Scientist: The target is the Wadjet protein JetD C-terminal domain-containing protein from Flavobacteriales, possibly just one domain of it. The binder is a 64-residue minibinder.

Target sequence: MFFKNEKYLLGKPSLIDALKQILQVEHFSIEKDQQYIYKLECQNPRAIVLCENLDFLTKPNKPRQYGIELWYAGGKNIQKLNYSNTRGLPIFYSCDWDYDGLYIHSLIKSILVDIQLLTPNGQPKSIQQTEHKSFWRNVHDPSILSQIDASHFNSEQQELLKDLITNNQWIIEESNDLIQMLDIAHLFNAS

Starting binder: MNKYEKRALMSDEDKDAFDYSDFVINELAKRLEAARQAGDKERYARVKALLDRAIRLQEAFLAQ

Modelled complex:
């Protein structure tokens, strides 16, 4: 009688949720590993995409078809990127477009100088101040946005950032179409 | 039919779930071997339990 749960088989969302919980339980112990980066490898990679959120790795099939190797470095420990080996592949950054996501991009850019920030194409959502922890503004600290180094942003990225700040909105990483973002970034123009 | 032959017949959504499960299994297998080499018996036991669970979840998914 030890296998009664087999009759209640997991659907796709339940499988992914259970696996995310398993991986997150071990994630805290790998935070001590200064060199460990999660990599969803593919057979003949043509580019690397570093993702801010581990959840972005839950849809690996389409990136693999396009030769995209997905990376996740984990949390705030960006120093492990110093030990990474891109093998000369172009590397792109995918993140939430909120204060923390773009601030972390600024830190990553100082280590991986060739990393290219992807322009999101997902729908902006309003920031709920009681629930969201990454704000563009602080009523008492109007200079907080100065920590985002927008000098590396192209004109479209700077305009989008201004629009998100003005409208108090953000774009969640998983709402983006990765392949379209890479196409706009001209990854596929060399073929 | 092995699990990768079953994958070839899956929808794109099911391929995502399968590929993520396989990624998690492979990551846990790497951590298990690292814990074994380090002699970290507590971590080895913890990772082994997580790996066995991930394998059972993938097997249940494949049996649907």

Where does it sit?

Colleague: Its second and third helices lie against a mostly helical surface. The target offers nonpolar side chains there, including L15, I16, L19, I22, L23, L40 and L57, along with polar ones such as K12, E26, N61 and R64. Every structure and binding change we discuss is a computer prediction rather than a measurement.

Scientist: Each trial mutates the template, meaning the best design so far. What does Y20E do?

Colleague: Predicted binding is greatly reduced. The binder's Y20, in helix 2, nestles among the target's I16, L19, K20, L57 and T58. With glutamate, no reliable bound arrangement emerges. Losing the ring and putting a charge in such greasy surroundings is probably costly, since burial strips away the water that stabilizes a carboxylate.

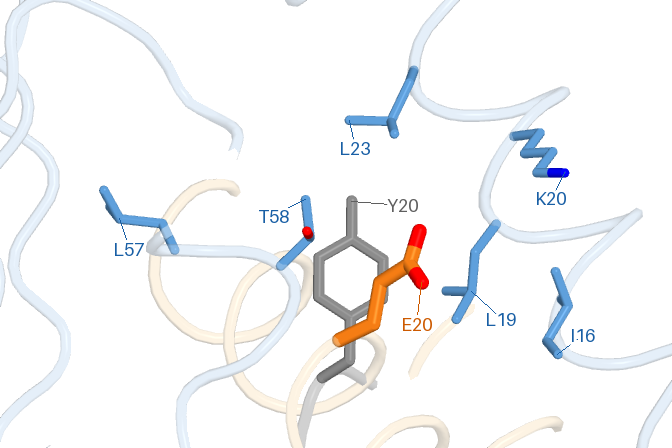
Y20E beside target I16, L19, K20, L23, L57 and T58, with the old side chain gray, the new one orange and target residues blue. These views use one predicted model apiece and draw its polar contacts as dashes; the text goes by what most predictions agree on, which may be fewer bonds.

Scientist: What about D16G, in the same helix?

Colleague: It sharply reduces predicted binding. The binder's D16 rests against the target's K59 and P60 and hydrogen-bonds to the backbone of N61. The glycine variant can't be placed with confidence. It has no side chain to make those contacts, and its flexibility may also loosen the helix.

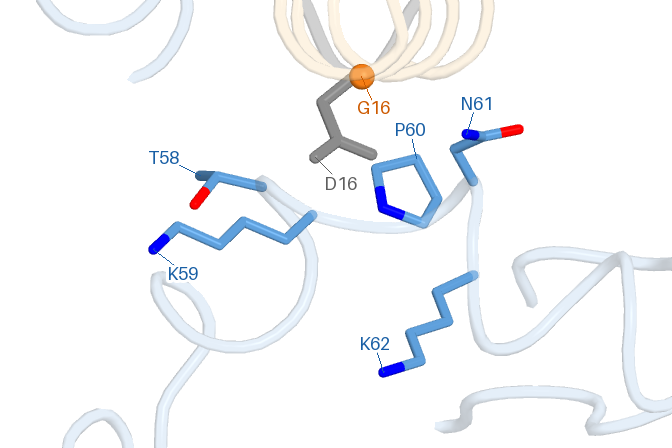
D16G overlaid on the earlier design's pose, near target K59, P60 and N61.

Scientist: And F23L?

Colleague: Predicted binding is reduced. From helix 2, the phenylalanine reaches the target's Y38, L40 and L57. Leucine keeps L40 and picks up P60 but lets go of the others, and the binder's D14 loses its packing with target K12. Apparently the broad ring covers this patch better than a smaller, branched side chain.

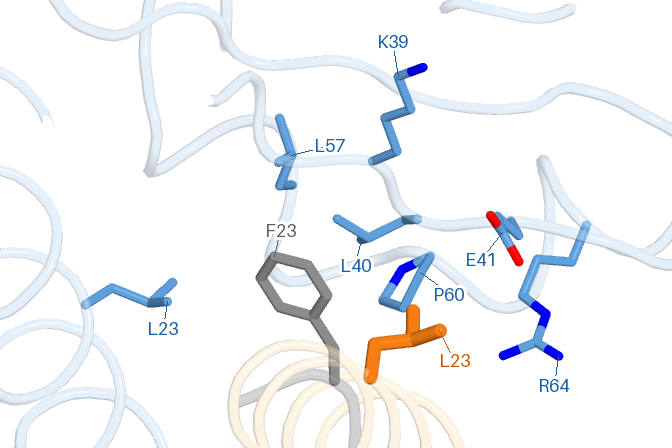
F23L with target residues including L40, L57 and P60.

Scientist: How does D16Y fare?

Colleague: There is a large reduction in predicted binding, and no dependable bound structure. A tyrosine ring may be too bulky beside the target's K59 and P60, and it is unlikely to reproduce aspartate's short reach to the N61 backbone.

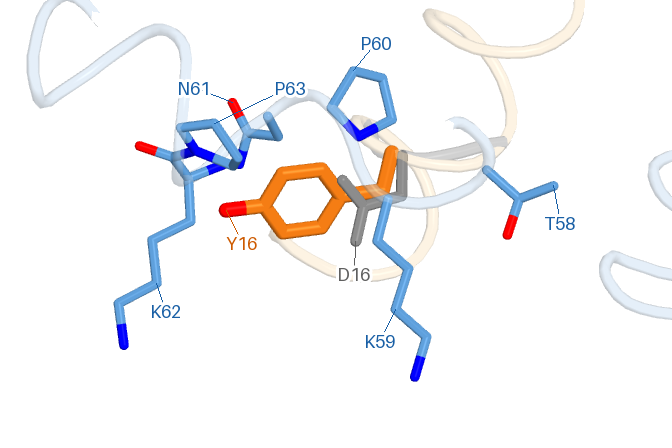
D16Y superimposed on the earlier design's pose, by target K59, P60 and N61.

Scientist: What happens with D16N?

Colleague: Predicted binding is essentially unchanged, so the template stays. Asparagine keeps the contacts with target K59 and P60 and the bond to the N61 backbone, though the binder's A17 slips off target K12. Taken with glycine and tyrosine, this suggests that size and hydrogen bonding matter more here than negative charge.

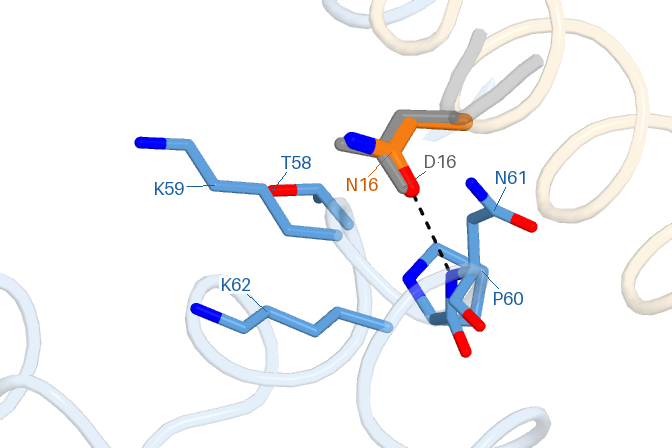
D16N next to target K59, P60 and N61.

Scientist: What does S11D do?

Colleague: It improves predicted binding and becomes the new template. Neither residue at this binder loop position makes a lasting contact with the target. Elsewhere, the binder's D16 and D19 gain hydrogen bonds to target N61 while its K15 leaves that residue, and its F23 trades target Y38 for K39. The effect looks indirect. Aspartate just ahead of a helix can stabilize the first turn, which might help position helix 2.

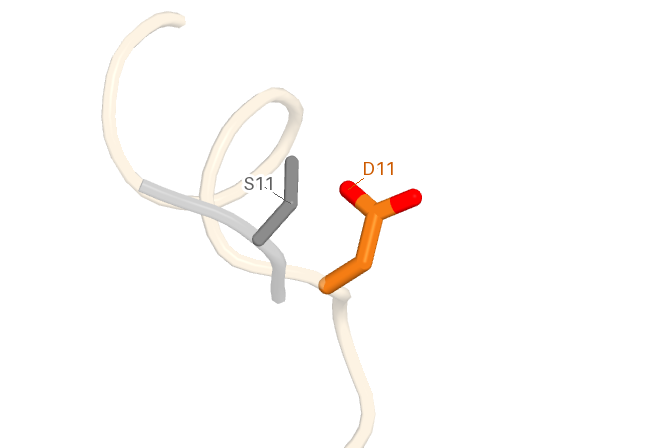
S11D, with no target residue close enough to be drawn.

Scientist: With D11 in place, what about D19W?

Colleague: Predicted binding is reduced. The aspartate in helix 2 hydrogen-bonds to target N61, whereas tryptophan lies against P60, N61 and R64 without that bond. The binder's K15 regains contact with N61, but its R7 and D16 lose hydrogen bonds there, and its E27 loses one to target Y36. Extra surface contact seems a poor exchange for this polar network.

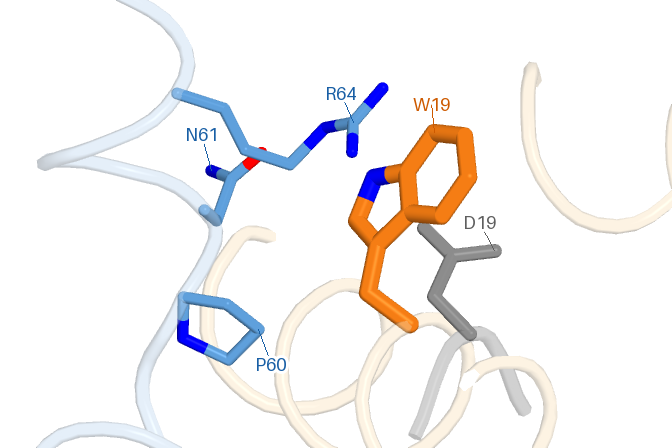
D19W alongside target P60, N61 and R64.

Scientist: And V24Y?

Colleague: Predicted binding is heavily reduced. The valine, also in helix 2, touches target L19 and L23. Tyrosine keeps both, adds I22 and hydrogen-bonds to the L23 backbone. But although the binder's F23 regains target Y38, its Y20 loses I16, and its D16 and D19 lose hydrogen bonds to N61. The large ring may shift the whole helix, so that local gains cost contacts farther along.

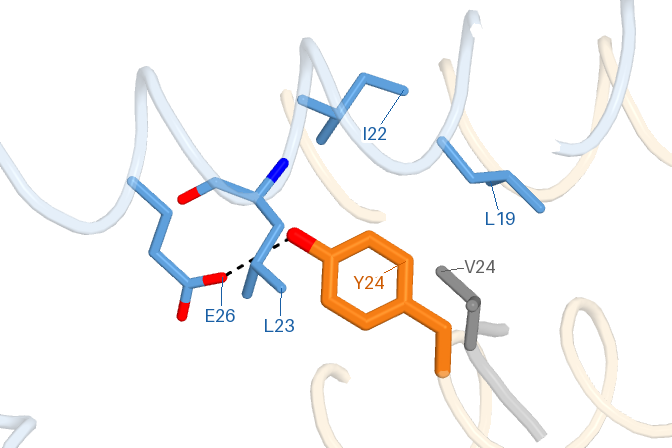
V24Y among target L19, I22, L23 and E26.

Scientist: What about Q64S, at the binder's C terminus?

Colleague: That leaves predicted binding about the same. In the template, the glutamine only grazes target K7, and serine has no persistent partner. This end of the chain appears to contribute little.

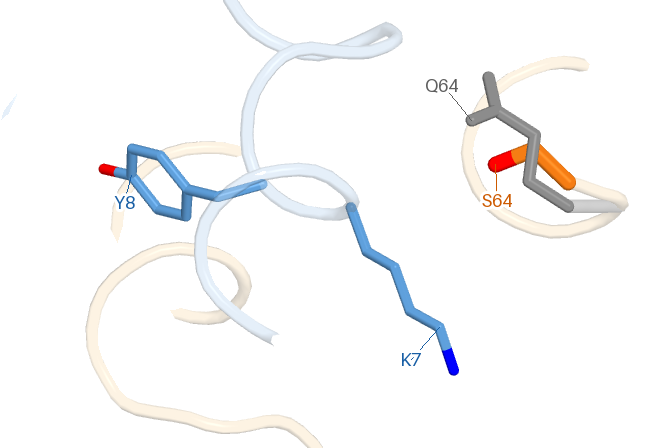
Q64S near target K7 and Y8.

Scientist: How does A17I compare?

Colleague: Predicted binding is effectively unchanged. Alanine in helix 2 contacts target K12, and isoleucine extends to L15 too. Nearby packing grows, with the binder's L28 reaching target I22 and its L57 reaching L15. However, the binder's D19 and E27 lose their hydrogen bonds to target N61 and Y36. Gains and losses may cancel, and the template keeps alanine.

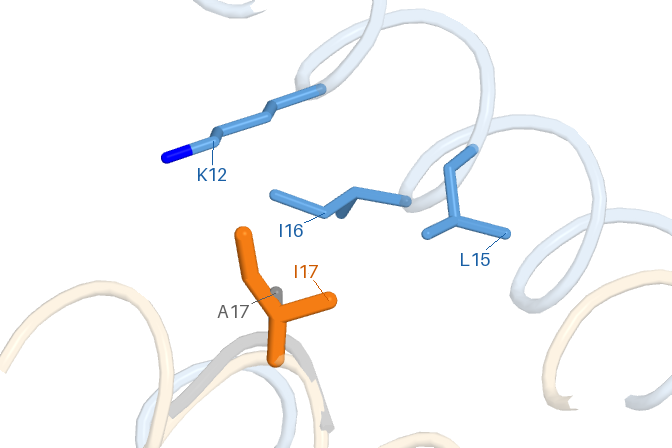
A17I facing target K12, L15 and I16.

Scientist: What does Y20L give?

Colleague: No real change in predicted binding, so it isn't carried forward. Leucine holds target I16, L19 and T58 but gives up K20, L23 and L57. Other contacts rearrange, including a salt bridge gained between binder R46 and target E26. Set against glutamate, this suggests that the pocket needs nonpolar bulk but can do without a ring.

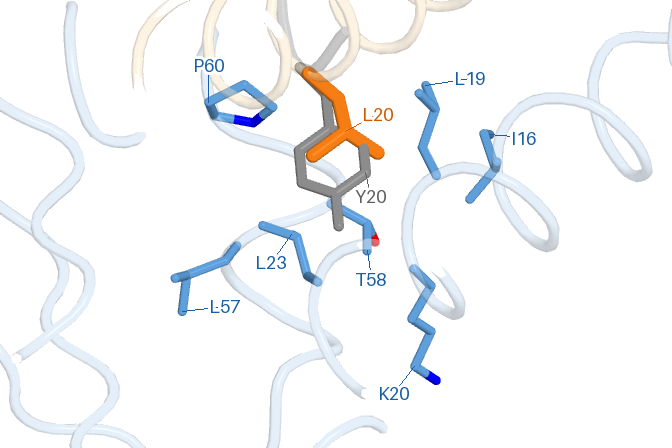
Y20L surrounded by target residues including I16, L19, L23 and T58.

Scientist: And R46T, in helix 3?

Colleague: Predicted binding stays about level. In the template, the arginine merely brushes target S29 and I30, and threonine brushes only S29. The salt bridge to target E26 seen in the starting design is already absent, so there is probably little to lose.

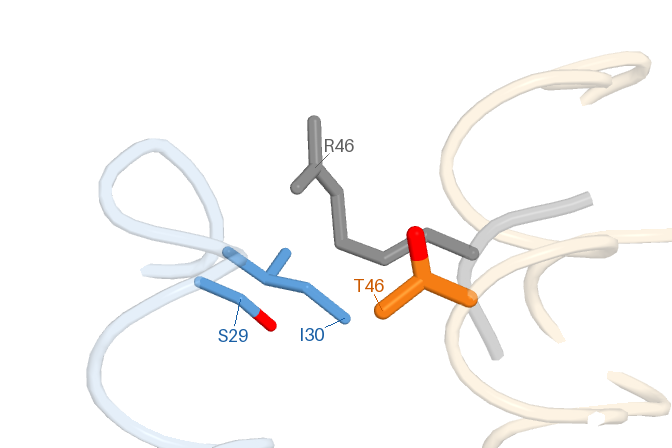
R46T near target S29 and I30.

Scientist: What happens with E27D?

Colleague: The mutation reduces predicted binding. Glutamate in helix 2 hydrogen-bonds to target Y36 and leans on Y38. Aspartate keeps both interactions, but its shorter side chain puts a negative charge near the target's E26. The binder's D16 and D19 also lose hydrogen bonds to N61. Repulsion is a plausible cause, perhaps compounded by aspartate's poorer fit within helices.

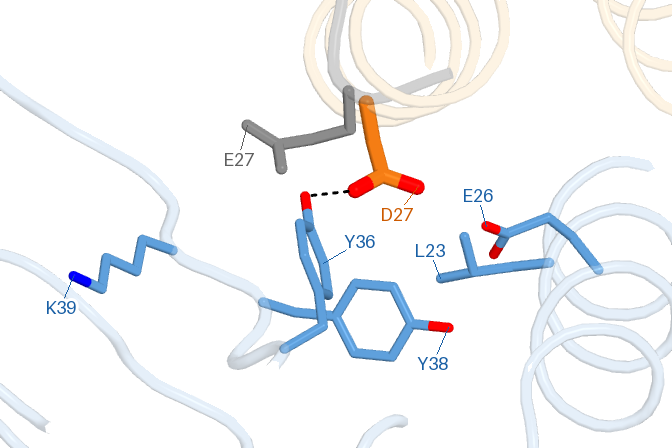
E27D with target residues including E26, Y36 and Y38.

Scientist: What about A54E?

Colleague: Predicted binding is drastically reduced. The alanine in helix 3 makes only glancing contact with target L19 and I22, and the glutamate variant has no trustworthy placement on the target. A longer, charged side chain probably crowds that nonpolar surface. Light contact need not mean there is room to spare.

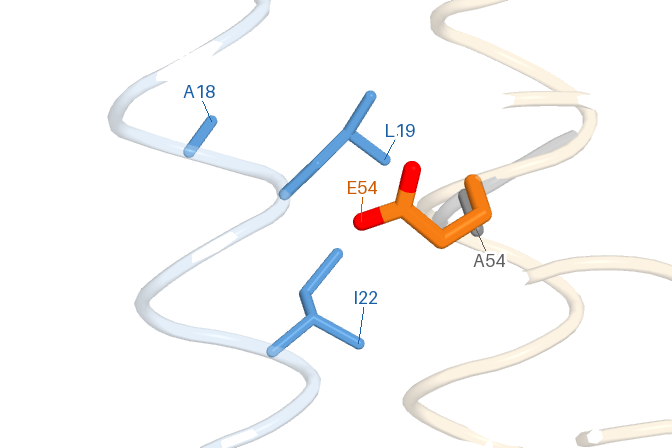
A54E laid over the earlier design's pose, by target A18, L19 and I22.

Scientist: And Y20F?

Colleague: Predicted binding is improved, and this becomes the template. Phenylalanine touches the same target residues as tyrosine: I16, L19, K20, L23, L57 and T58. The contacts alone therefore don't explain the gain. It may avoid burying a hydroxyl while filling the pocket more fully than leucine, which would also fit the pocket's intolerance of glutamate.

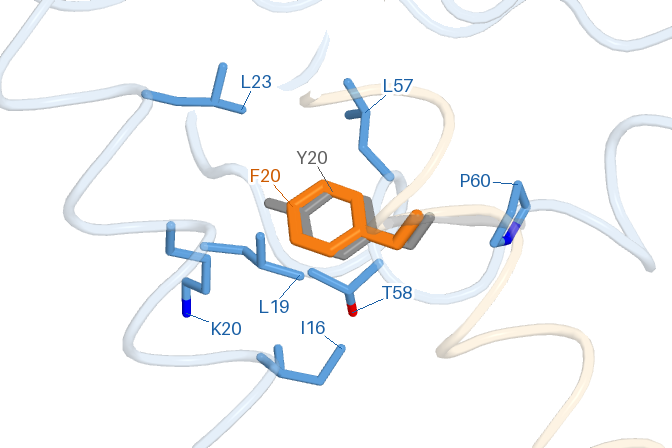
Y20F amid target residues including I16, L19, K20, L23, L57 and T58.

Scientist: Which design is best overall?

Colleague: The one carrying S11D and Y20F. Its predicted binding is greatly improved over the start, and its interface is modelled with confidence.

Final binder: MNKYEKRALMDDEDKDAFDFSDFVINELAKRLEAARQAGDKERYARVKALLDRAIRLQEAFLAQ

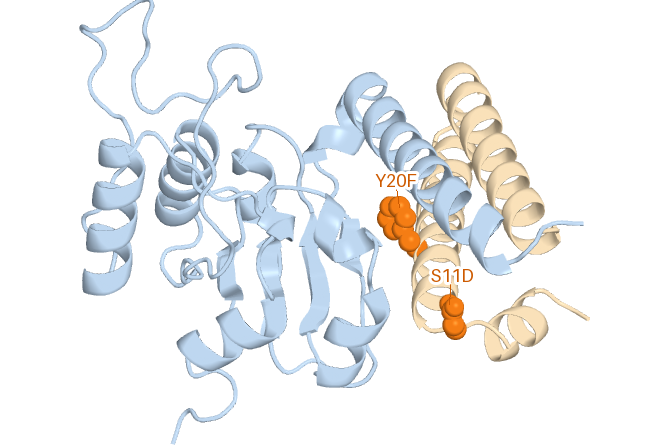
The final complex, with the target pale blue, the binder pale orange and the side chains that differ from the start as orange spheres.

Scientist: So what does this target want from a binder?

Colleague: The predictions favor a nonpolar center on helix 2: phenylalanine at binder position 20, a ring at 23 against target Y38 and L40, and a compact side chain like valine at 24. On helix 3, the binder's L50, L57 and F61 cover the target's L15, A18, L19 and I22, though no trial tests them, and alanine suits position 54.

Around that center, they favor aspartate or asparagine at binder position 16 and aspartate at 19, both bonding to target N61, glutamate at 27 reaching target Y36, and aspartate in the loop at 11. Binder positions 17, 46 and 64 tolerate the substitutions tried. The predictions argue against burying charge at 20 or 54, adding bulky rings at 16, 19 or 24, using glycine at 16, and shortening the side chains at 23 or 27.